Reading a nanobody interface on an NTF2 family protein

This site on a nuclear transport factor 2 (NTF2) family protein from Dietzia mixes greasy side chains with polar and charged ones, across helices, loops and an extended strand. A nanobody must cover the greasy parts without leaving polar groups buried and unpartnered. Every structure and outcome here is a computer prediction, not a laboratory result.

Target sequence: MTEGSMSVTGLEHCGNSPRMAITAQILLAWAQGDDSTLASWLADDVSHTLVGSSSDTPCHGTAATLRSFRAPGPMTRLVVHGLLSHGKEAACDGTATLEDGTVVDFAHHATFTSAGKKAKVREIRTYQYRRT

Starting nanobody: QVQLVESGGGLAKPGGSLRLSCVATGTIDSVLAVGWYRQAPGKDRELVAEILSLGLIKYADSVKGRFTISRDDAKNAVYLQMSDLKSEDTAVYYCNIRGLVRSGTSLILETYWGQGTRVTVSS

This is the structural model for those sequences.
Amino acid sequence: MTEGSMSVTGLEHCGNSPRMAITAQILLAWAQGDDSTLASWLADDVSHTLVGSSSDTPCHGTAATLRSFRAPGPMTRLVVHGLLSHGKEAACDGTATLEDGTVVDFAHHATFTSAGKKAKVREIRTYQYRRT
Amino acid sequence: QVQLVESGGGLAKPGGSLRLSCVATGTIDSVLAVGWYRQAPGKDRELVAEILSLGLIKYADSVKGRFTISRDDAKNAVYLQMSDLKSEDTAVYYCNIRGLVRSGTSLILETYWGQGTRVTVSS
């Protein structure tokens, strides 16, 4: 769990709609392992798929999703390449640098329960690639 | 440099009320979460109440219906109205802010804590 500071770049170039603000908060919580914040935005029936893992079977429910949807390790630097939303969907991608020097490229695609600005997250698909 | 100053703690009787205040000095470019934690002697620090993005509010189960969190953005302040106080509420209460602060060409995700304000509930 990273308790210290983490540098973030690229976020200021993203839009500021309500959906984008929620998505940014979710991304930052994912990066910091902030389960309390994540749980506040997850629907009870949320699912998470880590695409390309040894199993493509989604994790179901809030508790399983919190165990699966987390940064691969303590993070010192987060570069946001993009953050977009449309309707009940949002996506972000970027590059993370971990404390151990590992660099991970990631993308998250989230589907919300509705297009409403306070809707909860129903599904997340994560794509990760460890450099080298 | 950001500093948080709590006030409003003190001694209360069971069933009584207190209002905690926290004022932030300095600049935070984007506030992600603001709230209150507490720590009773010999126990871990626990969340009491917080305000997240778009005004989403979360309360600990033990305080729901008795405590109300609010904020005043013009004063850079957050408040905790504590009603129907119980001996179990005795603790040091800490203001907490999580936010993004500019440092050069990047933002730094920082967590800030106040020094705490003591609340004692005794008959």

Numbering is sequential along each chain, not by an antibody scheme. Mutations are always in the binder, and the residues they contact are the target's. Each variant is built from, and compared with, the running best.

1. Asp29 in CDR1 has no steady contact, while Ser53 in CDR2 hydrogen-bonds to Gln25 through backbone and side chain. If we introduce D29R and S53V, does predicted binding go down? No, it goes up, and both are carried forward. Val53 keeps the backbone bond and rests against Ile22, Gln25 and Trp41, while Arg29 grazes Glu12. The added nonpolar packing plausibly helps, though neither mutation is tested alone.

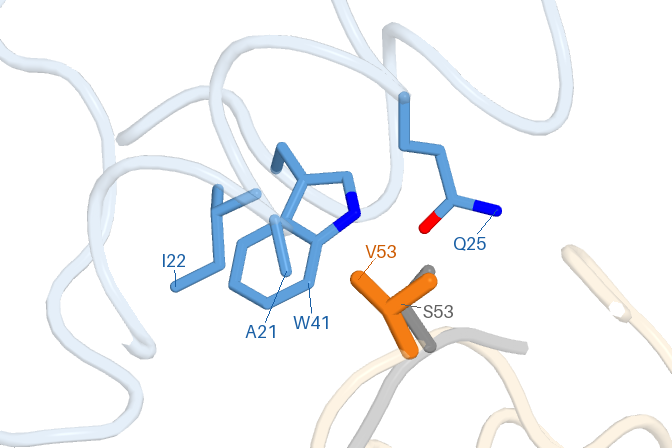
S53V beside the target's Ala21, Ile22, Gln25 and Trp41, with the old side chain gray, the new one orange and target residues blue. Dashes in these pictures mark polar contacts in a single prediction; the description keeps to bonds found in a majority of the models.

2. Leu56 in CDR2 lies against Ser40 and Trp41, and Leu107 in CDR3 bonds backbone to backbone with Val8. If we make L56R and L107Y, do we lose predicted affinity? Yes, it falls sharply. Tyr107 preserves the backbone bond. Arg56 keeps Trp41 and bonds to the Lys118 backbone, but brings its positive charge near Lys120. Repulsion may contribute, though the tyrosine could share the blame.

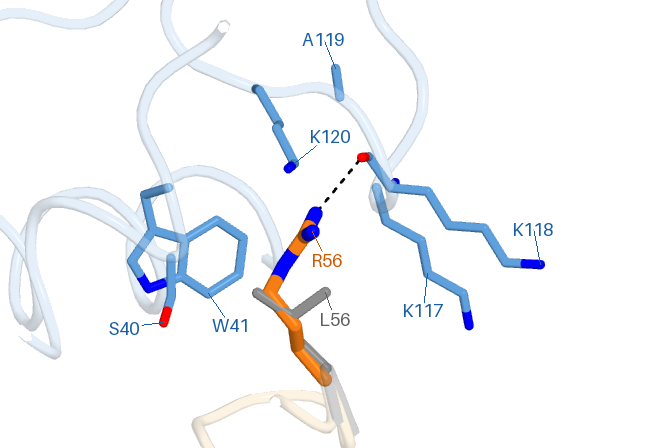
L56R with the target's Ser40, Trp41, Lys118 and Lys120.

3. Glu110 in CDR3 makes no lasting contact. Assume E110G is introduced: is binding predicted to drop? No, it stays about level, and the running best is unchanged. Gly110 only brushes Glu3 and Gly4, suggesting that the glutamate contributes little.

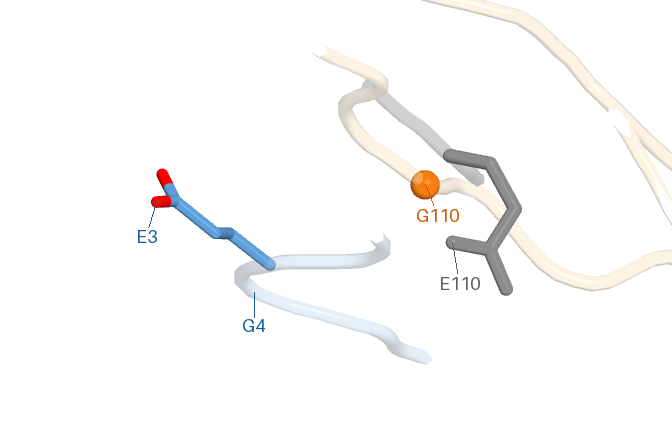
E110G near the target's Glu3 and Gly4.

4. Val53 sits against Ile22, Gln25 and Trp41, with a backbone bond to Gln25. So if we introduce V53H, does modelled binding go down? Yes, it drops steeply. His53 gives up those contacts and leans on Ala21 instead. Its ring is probably too bulky or polar for the space valine fills.

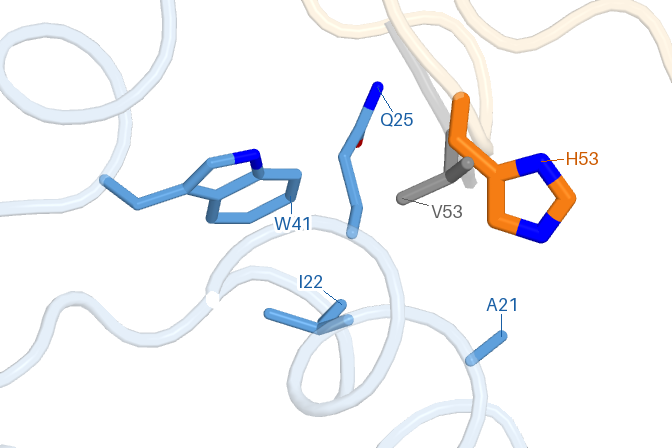
V53H among the target's Ala21, Ile22, Gln25 and Trp41.

5. Leu109 in CDR3 pairs its backbone with Met6 and lays its side chain against Met6 and Gln32. If we make L109S, do we lose computed affinity? Yes, it falls. Ser109 retains the backbone pairing and hydrogen-bonds to Gln32, but this apparently cannot repay the lost packing.

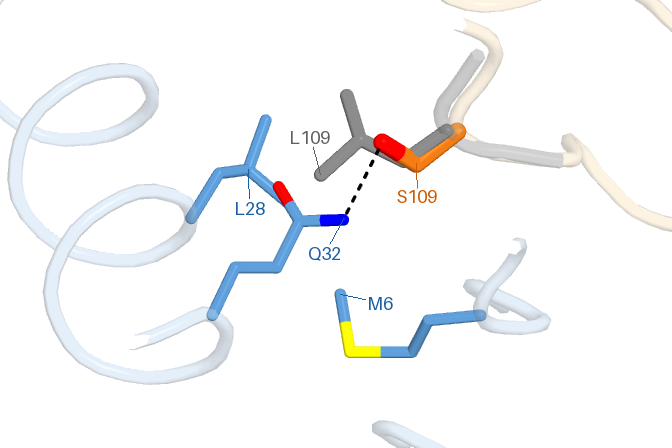
L109S with the target's Met6, Leu28 and Gln32.

6. Leu56 covers Ser40 and Trp41, while Arg98 in CDR3 forms a salt bridge with Asp34 and a hydrogen bond with Thr37. Given L56I and R98Y, is binding predicted to drop? Yes, by a wide margin. The nanobody can no longer be placed reliably, so there are no contacts to interpret. Either isoleucine's different branching or the lost charge could be responsible.

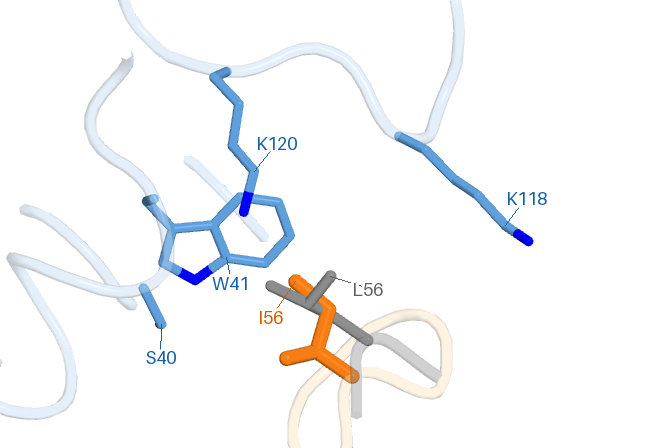
L56I with the target's Ser40, Trp41, Lys118 and Lys120.

7. Val53 nestles among Ile22, Gln25 and Trp41, and Arg98 engages Asp34 and Thr37. If we introduce V53T and R98N, does predicted binding go down? Yes, a long way. Thr53 keeps valine's contacts, whereas Asn98 loses arginine's and merely skims Gln32. That points toward position 98, but a hydroxyl in nonpolar surroundings at 53 could also be costly.

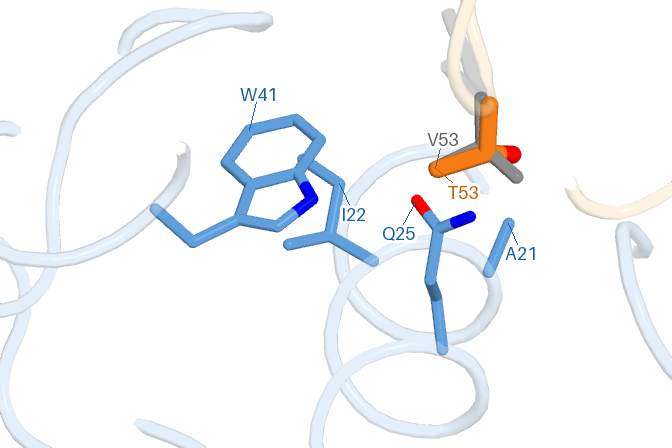
V53T among the target's Ala21, Ile22, Gln25 and Trp41.

8. Leu32 in CDR1 touches Leu28 and bonds through its backbone to Gln25. If we make L32T, do we lose expected affinity? Yes, it declines. Thr32 holds the backbone bond but no longer reaches Leu28, so the lost leucine-to-leucine contact is the likely cause.

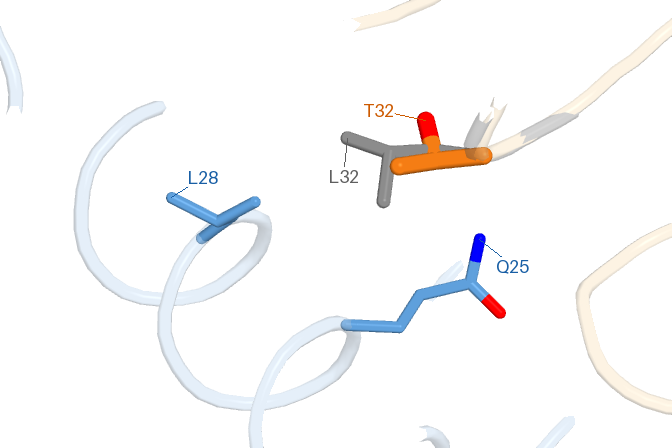
L32T beside the target's Gln25 and Leu28.

9. In CDR2 of the running best, Leu52 rests on Gln25, and Lys58 lightly touches Ser36 and Ser40. Assume L52N and K58Y are introduced: is binding predicted to drop? Yes, severely. No dependable bound arrangement emerges, and this variant cannot tell us which mutation is at fault.

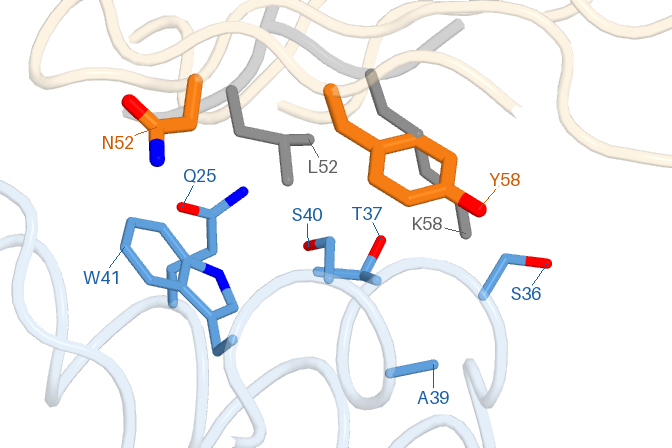
L52N and K58Y with the target's Gln25, Ser36, Thr37, Ser40 and Trp41.

10. Leu52 still lies against Gln25. So if we introduce L52H alone, does modelled binding go down? Yes, drastically, and again the nanobody's position is uncertain. Changing this leucine is enough to upset the predicted complex, perhaps because its nonpolar shape helps seat CDR2.

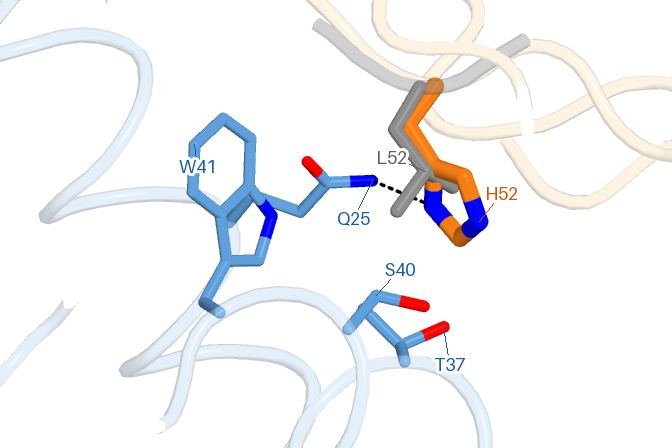
L52H with the target's Gln25, Thr37, Ser40 and Trp41.

11. Ser106 in CDR3 grazes Ser7, Val8 and Thr9, while Leu109 contacts Met6 and Gln32. If we make S106D and L109N, do we lose predicted affinity? Yes, a great deal. Asp106 makes only glancing contact with Val8, Thr9 and Arg77. Asn109 keeps its packing and backbone bond with Met6 but loses Gln32. As with serine, a polar residue seems ill suited to 109, although the aspartate may add to the damage.

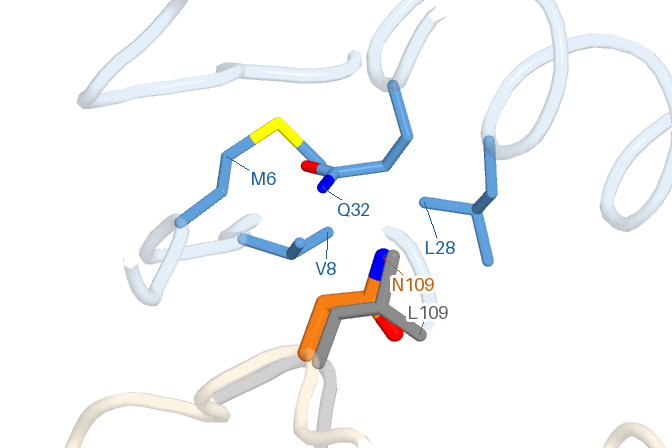
L109N with the target's Met6, Val8, Leu28 and Gln32.

12. Leu56 lies across Ser40 and Trp41. Assume L56Q is introduced: is binding predicted to drop? Yes, steeply. Gln56 still touches Trp41 and adds a hydrogen bond to the Ser40 backbone. Since even an uncharged polar replacement fares badly, leucine's greasy surface and shape probably matter more than an extra bond.

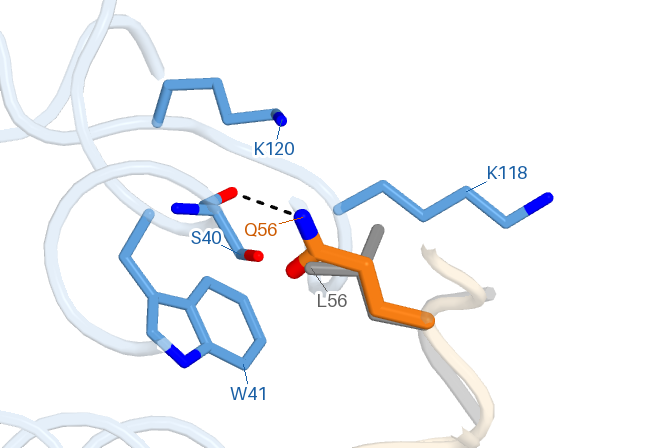
L56Q with the target's Ser40, Trp41, Lys118 and Lys120.

13. Leu32 meets Leu28 and makes a backbone bond to Gln25. If we introduce L32R, does computed binding go down? Yes, it plunges. Arg32 retains these interactions, so its contacts alone do not explain the result. One possibility is the cost of stripping water from a charged group beside Leu28.

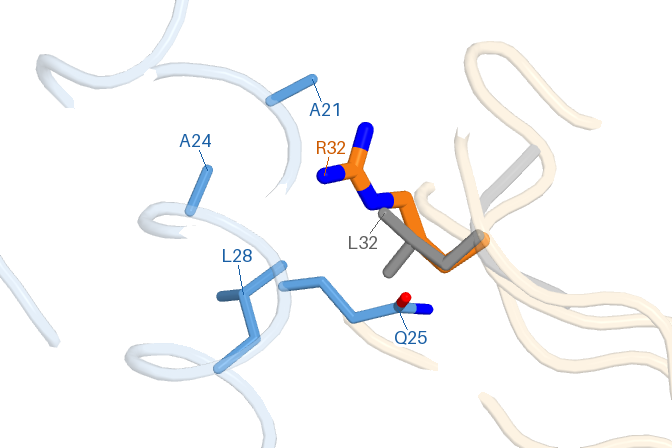
L32R with the target's Ala21, Ala24, Gln25 and Leu28.

14. Leu54 in CDR2 sits on Pro18 and Ile22. If we make L54V, do we lose predicted affinity? No, we gain it, and this variant becomes the running best. Val54 keeps those neighbors and also meets Trp41, suggesting that a shorter branched side chain fits more snugly.

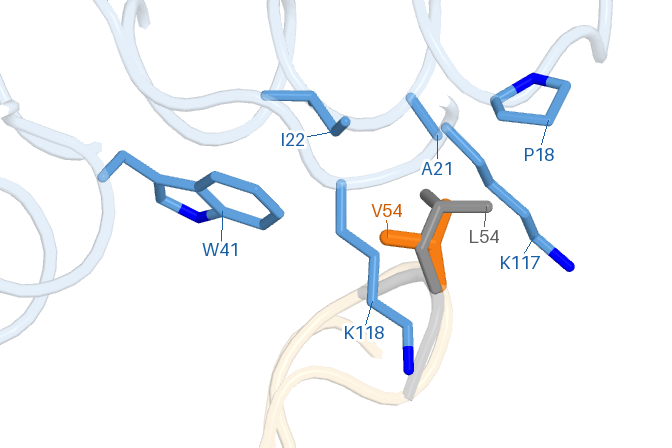
L54V with the target's Pro18, Ala21, Ile22 and Trp41.

15. Ser30 in CDR1 has no consistent partner. Assume S30F is introduced: is binding predicted to drop? No, it is predicted to rise, and the mutation is kept. Phe30 settles onto Cys14, Gly15 and Ala21, whose small size probably leaves room for a ring to bury more surface. The binder's Leu32 also gains packing with Gln25, and its Leu100 with Val8 and Leu11.

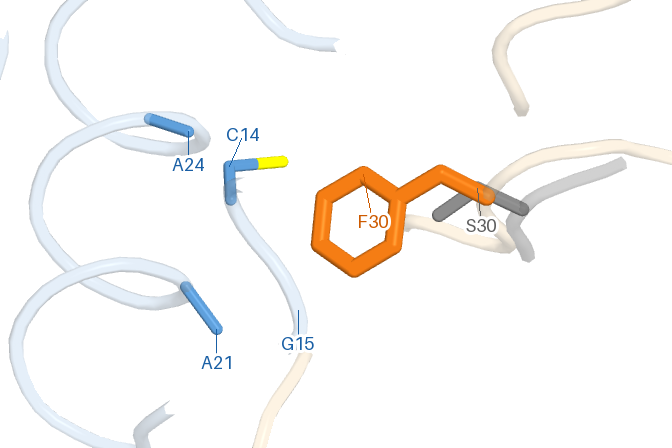
S30F with the target's Cys14, Gly15, Ala21 and Ala24.

16. Gly55 in CDR2 bonds through its backbone to Lys118, and Arg98 now hydrogen-bonds to Thr37 without a steady salt bridge. If we introduce G55D and R98K, does modelled binding go down? No, it holds roughly steady, and the running best stands. Asp55 keeps the backbone bond, while Lys98 loses Thr37 and just brushes Asp34. Retaining a positive charge may be enough, though the two mutations could also offset each other.

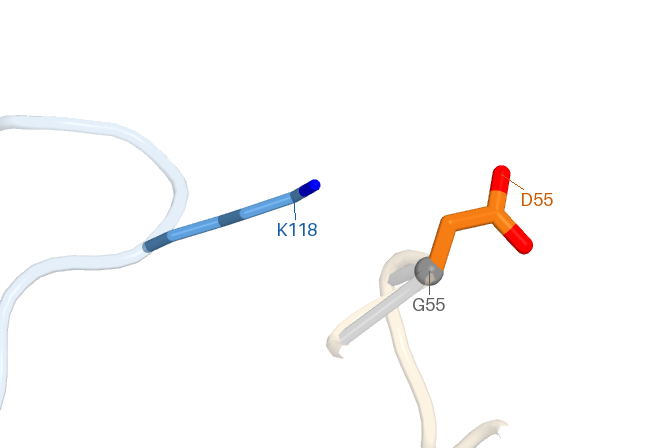
G55D beside the target's Lys118.

17. Val54 contacts Pro18, Ile22 and Trp41. If we make V54G, do we lose expected affinity? Yes, it falls heavily. Gly54 has no steady contact, and the binder's Val53 loses Trp41, its Gly55 the Lys118 bond, and its Phe30 trades Cys14 for Ala24. Removing the side chain likely leaves a gap and loosens the loop.

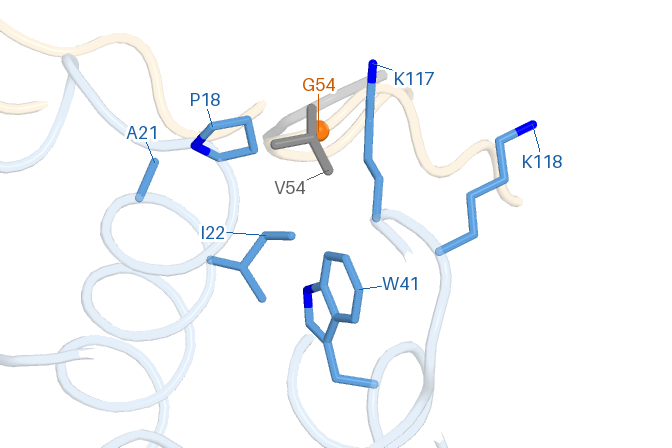
V54G with the target's Pro18, Ile22, Trp41 and Lys118.

The best design overall is variant 15, carrying D29R, S30F, S53V and L54V. It is predicted to bind far better than the starting nanobody, with a confidently modelled interface.

Final nanobody: QVQLVESGGGLAKPGGSLRLSCVATGTIRFVLAVGWYRQAPGKDRELVAEILVVGLIKYADSVKGRFTISRDDAKNAVYLQMSDLKSEDTAVYYCNIRGLVRSGTSLILETYWGQGTRVTVSS

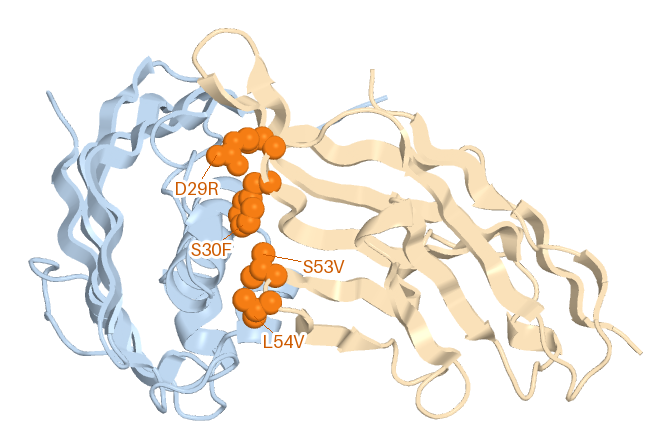
The final complex, with the target pale blue, the binder pale orange and side chains that differ from the start as orange spheres.

For this target, the predictions favor well-fitted nonpolar side chains: valines at binder positions 53 and 54 against the target's Ile22 and Trp41, and phenylalanine at 30 over its Cys14, Gly15 and Ala21. They favor keeping the binder's leucines at 32, 52, 56 and 109, which face Leu28, Gln25, Trp41 and Met6 respectively. Backbone bonds from binder positions 32 and 53 to Gln25, and from 107 and 109 to Val8 and Met6, support this packing. A positive residue at binder position 98, near Asp34 and Thr37, looks prudent, though it is never tested alone.

The predictions argue against polar or charged replacements for those leucines, even when a new hydrogen bond forms, against histidine at 53 or glycine at 54, and tentatively against positive charge near the target's Lys120.